# Fitting an antibody to the helices of an ATPase domain-containing protein

A helical surface that mixes hydrocarbon with charged and polar groups asks two things of an antibody: to cover the greasy parts, and to replace the hydrogen bonds that buried polar groups once made with water. The target here, a histidine kinase/HSP90-like ATPase domain-containing protein from Alphaproteobacteria, presented such a surface.

Target sequence: MQYSSELIHTMRQALETVMASVPAHQSVFGLKAAVAECILNAAAHGQTSYDGLVSSASDQIQAIVAMLT

Starting antibody Fv: VH: QVQLVQSGAEVKKPGASVKVSCKGSGYTFTDAVIHWVRQAPGQRLEWIGEIQPEEGETKYNQKFKGRVTLTVDISASTAYMELSSLRSEDTAVYYCARYKFDLPTDTLDVIWGQGTLVTVSS VL: DVVMTQSPLSLPVTPGEPASISCRSSQSYVYGDGKNYLNWYLQKPGQSPQLLIYGVSNRASGVPDRFSGSGSGTDFTLKISRVEAEDVGVYYCMQDTANSWTFGQGTKVEIK

Backbone model:
Amino acid sequence: MQYSSELIHTMRQALETVMASVPAHQSVFGLKAAVAECILNAAAHGQTSYDGLVSSASDQIQAIVAMLT
Amino acid sequence: QVQLVQSGAEVKKPGASVKVSCKGSGYTFTDAVIHWVRQAPGQRLEWIGEIQPEEGETKYNQKFKGRVTLTVDISASTAYMELSSLRSEDTAVYYCARYKFDLPTDTLDVIWGQGTLVTVSS
Amino acid sequence: DVVMTQSPLSLPVTPGEPASISCRSSQSYVYGDGKNYLNWYLQKPGQSPQLLIYGVSNRASGVPDRFSGSGSGTDFTLKISRVEAEDVGVYYCMQDTANSWTFGQGTKVEIK
């Protein structure tokens, strides 16, 4: 699946924002990739806004951390 | 191996048009945006525009809008840049570039074609 | 319009010594988290450009760790900790936006 340059930049931004919000003690191996998959999944289901992508991924952080630990 | 191979050098007169091809191989052609960039002799790189092959969506540098057209032929895995109403200042090497960002690995891959010299002279 | 300005425009170096190239943008172009998507390219003599650094500080695949990028806002720096003969060429900074690419004038690095 190929995304527009604009959506690619929006997703990159959203990922960086979400990752910046993660406390150091929760920044486990594989977290960034898992958060990225959440963002890609949200985009594939029609979420193209920065705020929506950030919210979608942020809502999943605790579940992802629990899964990876 | 990802590769972009461009068409050969062109010599044109002012007022003519040129169409440069850029054939991709070693990847699924619709998986990446294709950018076009030129470099006049001794000058900096200058962005012309981009095309998203799957939907054909384009963006153009305003400087070239109205004179440049970007297209793709997905079945041939080939992108095209056509520049019309050529002037001597359009003499440059024209590059295509494949832009691919992988979000899960946070990696950017940009592969350039070999360049196509377009010379505009009377 | 964003203007990208590099300094120096010419940088003669001795192999084994460090080198530093500055890039300044006329305006800050950031996405939500304050990041700027500033890239660095090397164009070796007779070759197409090749990506060195993206997103200010990320090395592209296969780029040696002697290359590093830093900066924020409008001011960015590319450093080569120990220049090698294969590092000669013209270095370009580039602002990677959602709508365009804007390149600096280039810095020619050559062995003196």

Every structure and effect on binding was computed, not measured. H: and L: mark the antibody's heavy and light chains, target residues carry no prefix, and numbering is sequential along each chain. Each variant was compared with its parent, the best design up to that point.

## CDR-H3 and the light-chain loops

The first variant combined H:Leu103Pro with L:Tyr31Asp. The leucine had nestled among Met11, Arg12, Leu15, Ala36, Ile39 and Leu40, while the tyrosine lay against His9 and Gln13. Computed binding fell sharply, and no reliable complex emerged. Proline probably could not fill the largely hydrophobic patch, although neither substitution was tested alone.

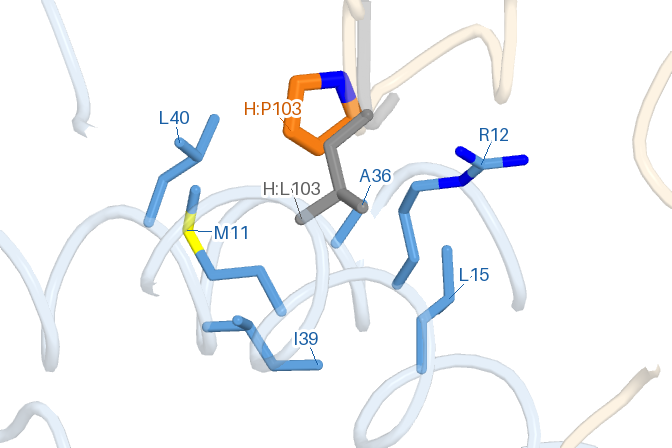
H:Leu103Pro, old side chain gray and new orange, with target Met11, Arg12, Leu15, Ala36, Ile39 and Leu40 in blue. In every panel, a dashed line is a polar contact in that particular model; the description keeps to bonds found in a majority of the models.

L:Ala98Gly removed a methyl group from a residue resting on Glu6 and His9. This was predicted to be harmful. The glycine backbone hydrogen-bonded to both, but perhaps too weakly to offset the lost packing and a lost bond between H:Tyr99 and Arg12.

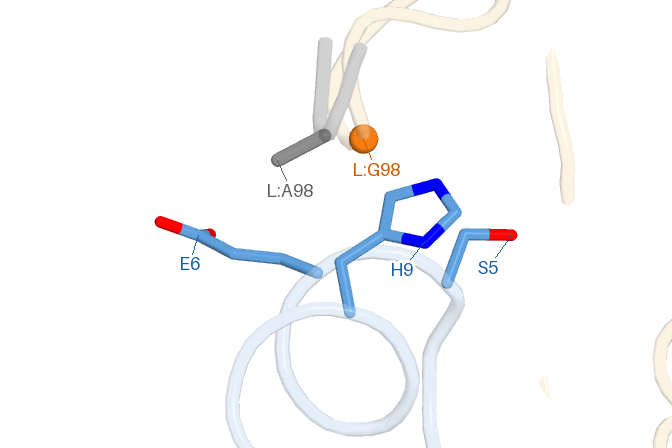
L:Ala98Gly beside Ser5, Glu6 and His9.

## The target's N-terminus and the interface rim

H:Glu50Asn and H:Gln52Leu replaced, respectively, a hydrogen-bond partner of Ser5 and a residue lying against Gln2. The pair was expected to hurt badly, and the binding geometry became uncertain. Shortening one side chain and making the other nonpolar plausibly mismatched this polar region.

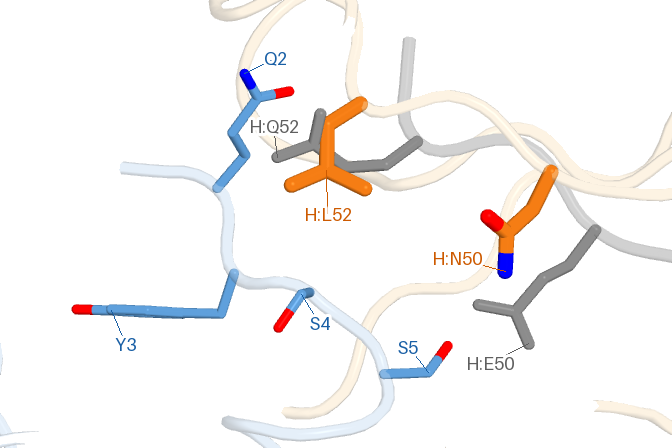
H:Glu50Asn and H:Gln52Leu near Gln2, Tyr3, Ser4 and Ser5.

H:Asp106Asn neutralized the salt-bridge partner of Lys32, while L:Gly32Ala enlarged a residue that grazed Gln13 and Tyr50. Computed binding dropped steeply, leaving no trustworthy pose. Either the missing charge or a less flexible CDR-L1 could have been responsible.

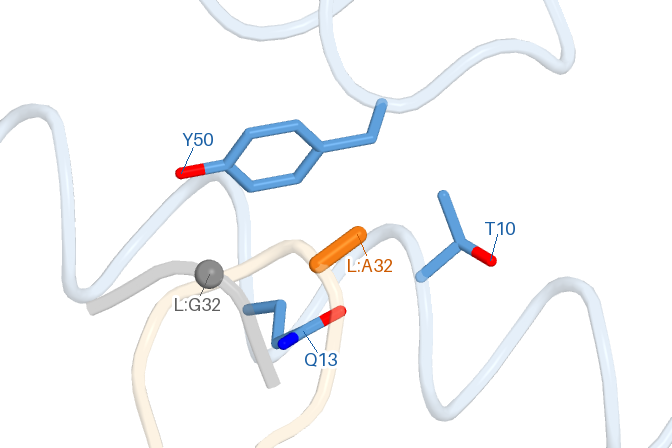
L:Gly32Ala, laid onto the parent's pose, near Thr10, Gln13 and Tyr50.

H:Val33Asn came with H:Phe101Tyr. The valine had only brushed Gln2, Tyr3 and Ser5, and the phenylalanine had covered Ile8 and Arg12. Predicted to be helpful, this variant became the parent. The asparagine hydrogen-bonded to Ser5, and the tyrosine kept the ring's contacts. The added polar bond was a likely contributor, though the credit belonged to the pair.

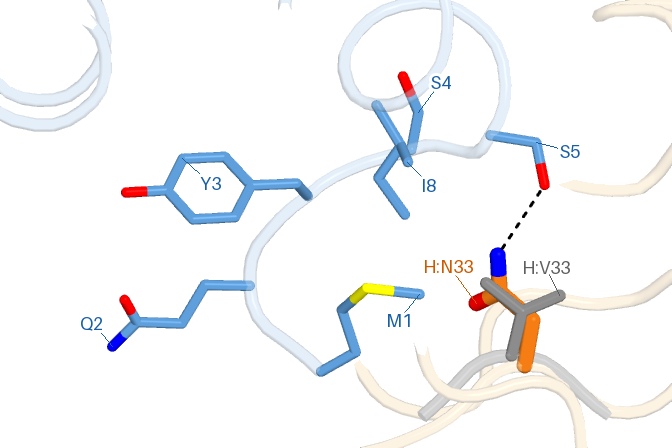
H:Val33Asn with the target's Met1 through Ser5 and Ile8.

L:Tyr31Glu replaced a ring that now leaned on Gln13 and Tyr50, and L:Ser100Leu altered a residue without a lasting target contact. Together they were predicted to be harmless. The glutamate merely skimmed Gln13, while L:Ala98 gained contact with Ser5. The ring thus seemed dispensable, which cast suspicion on H:Leu103Pro in the first variant.

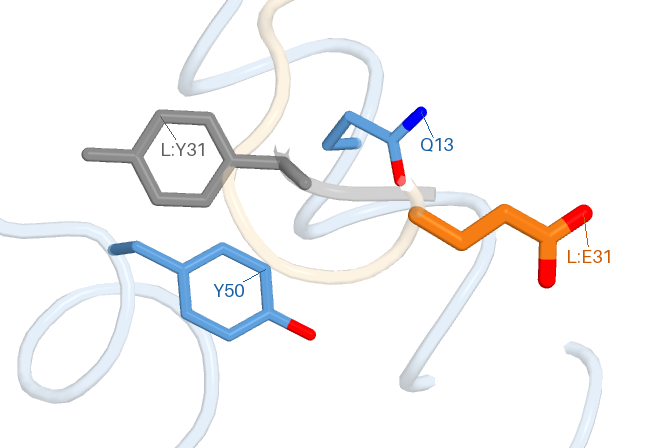
L:Tyr31Glu beside Gln13 and Tyr50.

## Facing Ile8 and Arg12

H:Asn33Met and H:Tyr101Glu exchanged the amide bonded to Ser5 and the ring over Ile8 and Arg12. Computed binding went far down, with no dependable placement of the antibody. Methionine is a poor hydrogen-bond partner and glutamate lacks a broad nonpolar face, so both may have contributed.

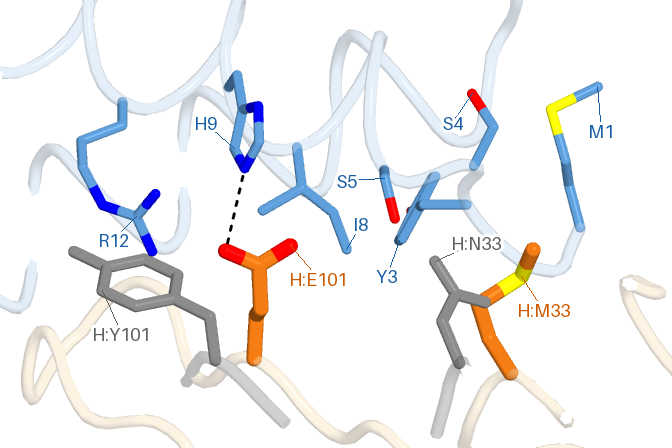
H:Asn33Met and H:Tyr101Glu with target residues including Ser5, Ile8, His9 and Arg12.

H:Tyr101Pro removed the same ring, alongside H:Asp31Thr at a position with no persistent contact. The combination was predicted to be very harmful and gave no credible complex. Proline probably sacrificed the packing and may also have distorted CDR-H3.

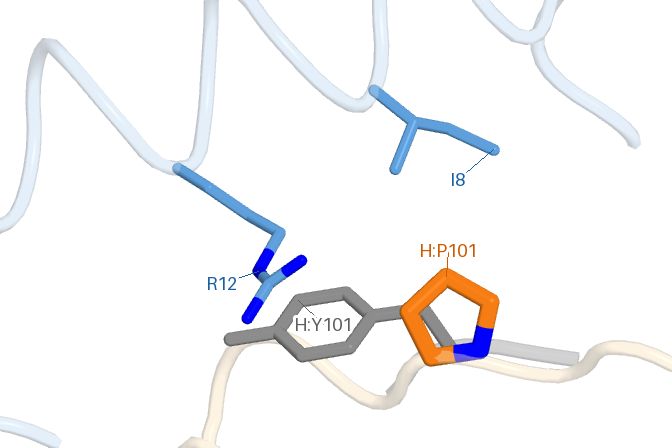
H:Tyr101Pro facing Ile8 and Arg12.

## CDR-H2 and CDR-L3 around Ser4 and His9

H:Glu57His changed a residue at the fringe of Ser4. Computed binding held about level. The histidine found no stable partner, and L:Tyr37 lost its packing with Gln13 at no apparent cost. The acid had presumably contributed little.

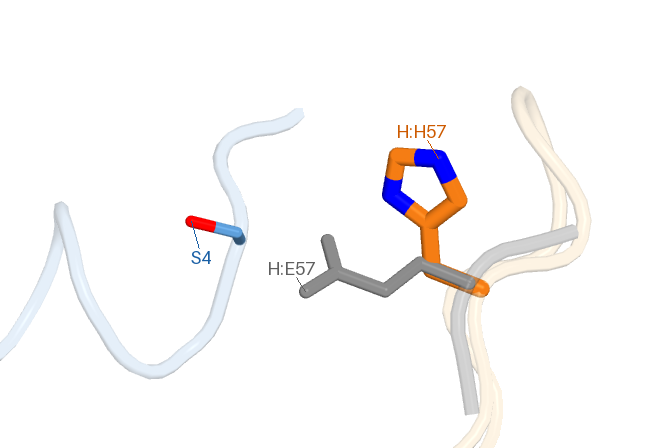
H:Glu57His near Ser4.

H:Lys59Asp reversed a charge in faint contact with Glu6, and L:Asp96Phe replaced a residue that hydrogen-bonded to His9 through both backbone and side chain. This variant was expected to hurt. The phenylalanine lay against Ser5 and His9 without those bonds, the new aspartate grazed Ser4, and heavy-chain bonds around Ser5 rearranged. Packing may have been a poor substitute for polar recognition of His9, but the charge reversal could also have mattered.

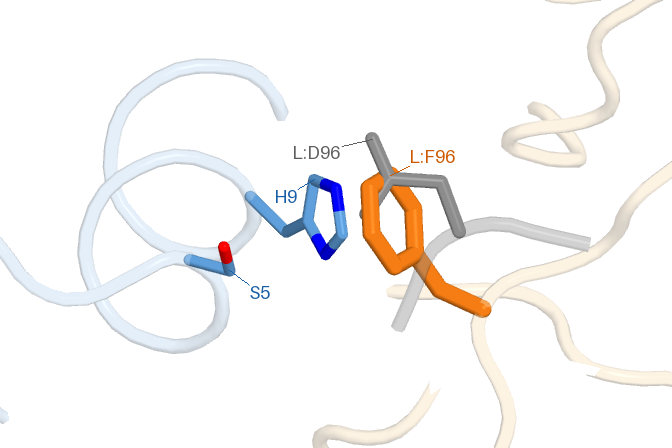
L:Asp96Phe beside Ser5 and His9, with the parent laid onto the new pose.

L:Thr97Asp was paired with L:Ala98Pro. The threonine had scarcely reached His9, whereas the alanine sat against Glu6 and His9. The predicted effect was neutral. Proline preserved the alanine's contacts, which may explain the tolerance, and H:Asn33 shifted its hydrogen bond from Ser5 to the Tyr3 backbone.

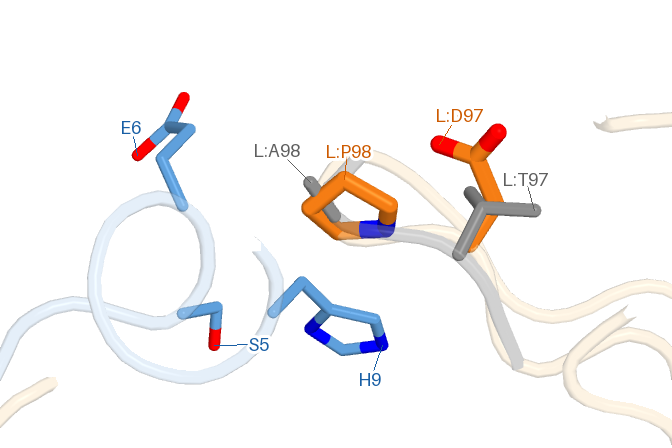
L:Thr97Asp and L:Ala98Pro near Ser5, Glu6 and His9.

H:Glu57Asp shortened the acid that brushed Ser4. It was predicted to be harmless. The aspartate made no lasting contact, again suggesting that this light touch mattered little.

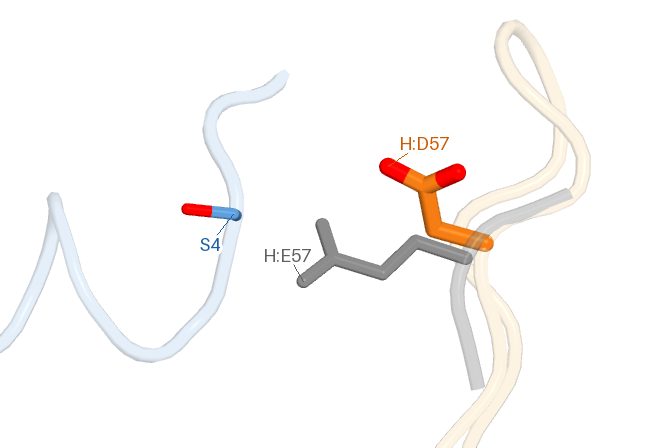
H:Glu57Asp near Ser4.

L:Thr97Asp alone replaced the threonine at the edge of His9. Computed binding was essentially unchanged. The aspartate did not consistently reach the target, so its charge apparently had nothing to engage.

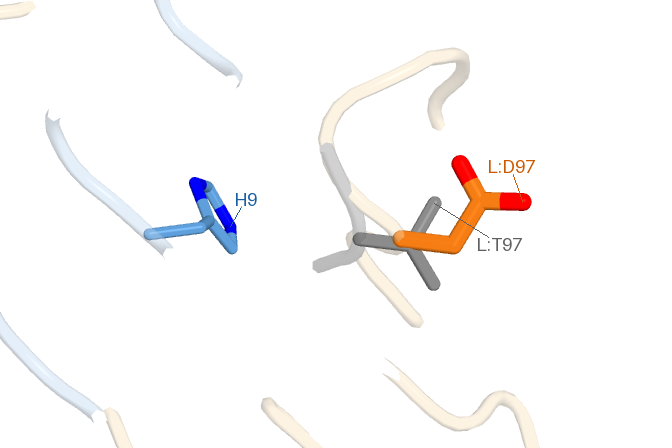
L:Thr97Asp near His9.

## Along the target's first helix

H:Tyr101Glu, now by itself, put an acid in place of the ring covering Ile8 and Arg12. It was expected to hurt severely, and no convincing pose was found. This substitution was therefore sufficient for a large predicted loss. Despite its positive charge, Arg12 seemed to serve with Ile8 as a packing surface better suited to phenylalanine or tyrosine.

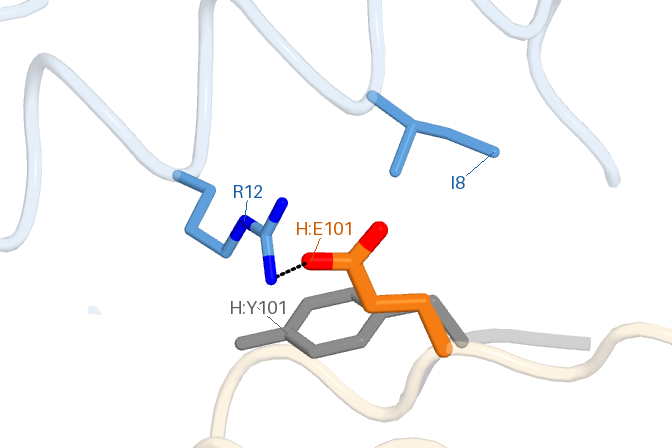
H:Tyr101Glu facing Ile8 and Arg12.

L:Thr97Asp and L:Ala98Gly together changed the threonine bordering His9 and the alanine on Glu6 and His9. Computed binding went up, and both were carried forward. The glycine formed a backbone-to-backbone hydrogen bond with Glu6, the aspartate only skimmed His9, and L:Tyr37 lost its packing with Arg12.

Since the aspartate alone had been neutral, glycine made the difference here, perhaps by letting the backbone approach the helix. Yet it had formed the same bond in the starting design, where it was predicted to hurt. Its value apparently depended on L:Asp97, the intervening heavy-chain substitutions, or both.

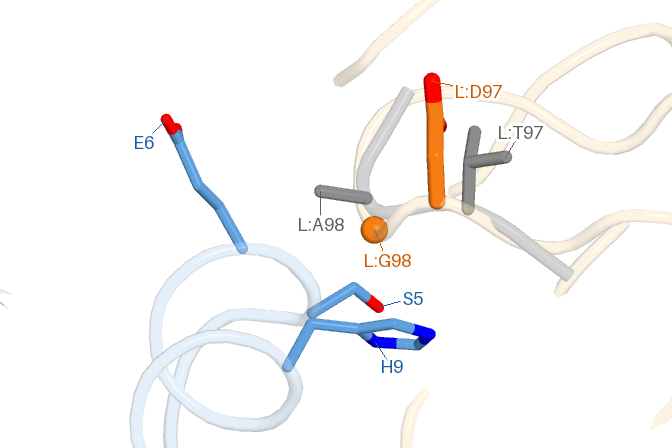
L:Thr97Asp and L:Ala98Gly beside Ser5, Glu6 and His9.

H:Glu57Tyr changed a residue now without a steady partner, and L:Asp97Gly removed the side chain bordering His9. The pair was predicted to be harmful. The tyrosine found no partner either and the glycine still grazed His9, so the contacts did not explain the loss. Consecutive glycines might have left CDR-L3 too mobile.

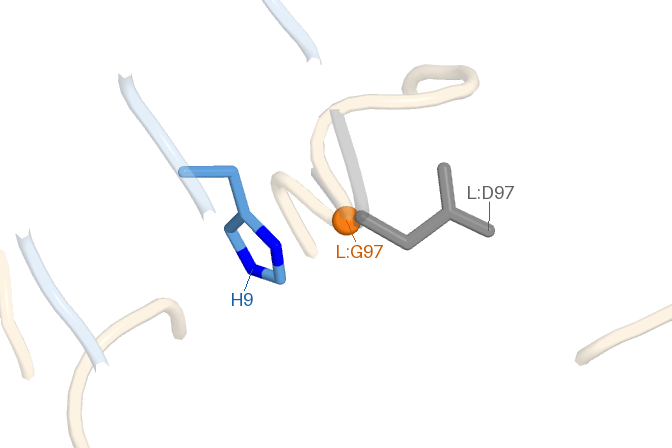
L:Asp97Gly near His9.

H:Asn33Thr and L:Asp96Ser altered two hydrogen-bonding residues. In this parent the asparagine touched Gln2 and bonded to Ser5 and the Tyr3 backbone, while the aspartate held His9. Computed binding plunged. Both replacements made only glancing contacts, and L:Asn36 lost its bonds to Arg12 and Glu16. The short hydroxyl side chains probably lacked the necessary reach, though their separate effects were unknown.

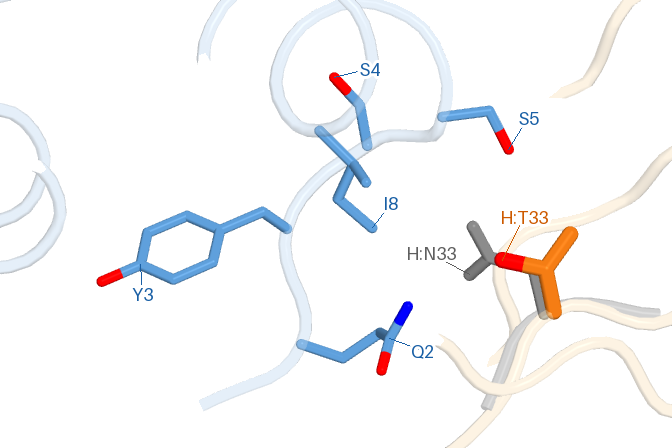
H:Asn33Thr with Gln2, Tyr3, Ser4, Ser5 and Ile8.

## CDR-L2

L:Val56Ala trimmed a residue that had no regular contact with the target. The substitution was expected to help and was kept. Alanine likewise stayed off the target, but L:Asn36 gained a hydrogen bond to Gln13. The smaller side chain may have acted indirectly, giving CDR-L1 room to settle.

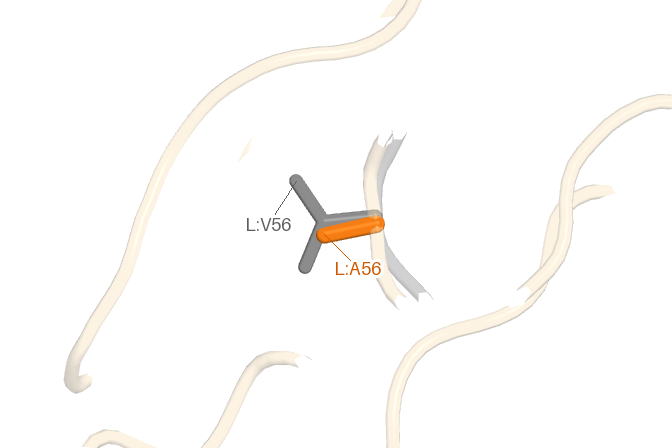
L:Val56Ala, with no target residue close enough to be drawn.

## What this target wants from a binder

The best design carried H:Val33Asn, H:Phe101Tyr, L:Val56Ala, L:Thr97Asp and L:Ala98Gly. Its predicted binding was far better than that of the start, and its interface was modelled with confidence.

Final antibody Fv: VH: QVQLVQSGAEVKKPGASVKVSCKGSGYTFTDANIHWVRQAPGQRLEWIGEIQPEEGETKYNQKFKGRVTLTVDISASTAYMELSSLRSEDTAVYYCARYKYDLPTDTLDVIWGQGTLVTVSS VL: DVVMTQSPLSLPVTPGEPASISCRSSQSYVYGDGKNYLNWYLQKPGQSPQLLIYGASNRASGVPDRFSGSGSGTDFTLKISRVEAEDVGVYYCMQDDGNSWTFGQGTKVEIK

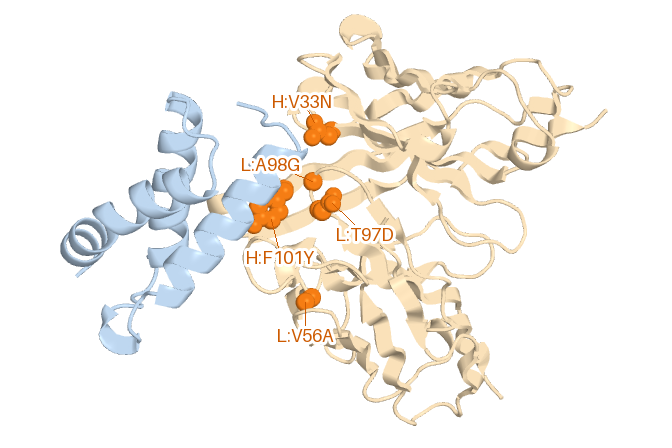
The final complex, with the target pale blue, the antibody pale orange and side chains that differ from the start as orange spheres.

The predictions favored a nonpolar center in CDR-H3: an aromatic ring at H:101 over Ile8 and Arg12, H:Leu103 between the helices, and H:Pro104 against Ala36 and Leu40. Around it, they favored polar side chains long enough to reach their partners. H:Asn33, H:Glu50 and H:Gln52 engaged Gln2 and Ser5 between them, L:Asp96 held His9, and L:Asn36 bonded to Arg12, Gln13 and Glu16. Salt bridges joined H:Asp106 to Lys32 and H:Lys59 to Glu6. Small residues were preferred at L:56 and, in the later background with L:Asp97, at L:98.

The clearest thing to avoid was glutamate at H:101. Paired substitutions also argued, less directly, against proline at H:101 or H:103, against neutralizing H:Asp106, and against shorter or greasier replacements for the residues facing Gln2, Ser5 and His9.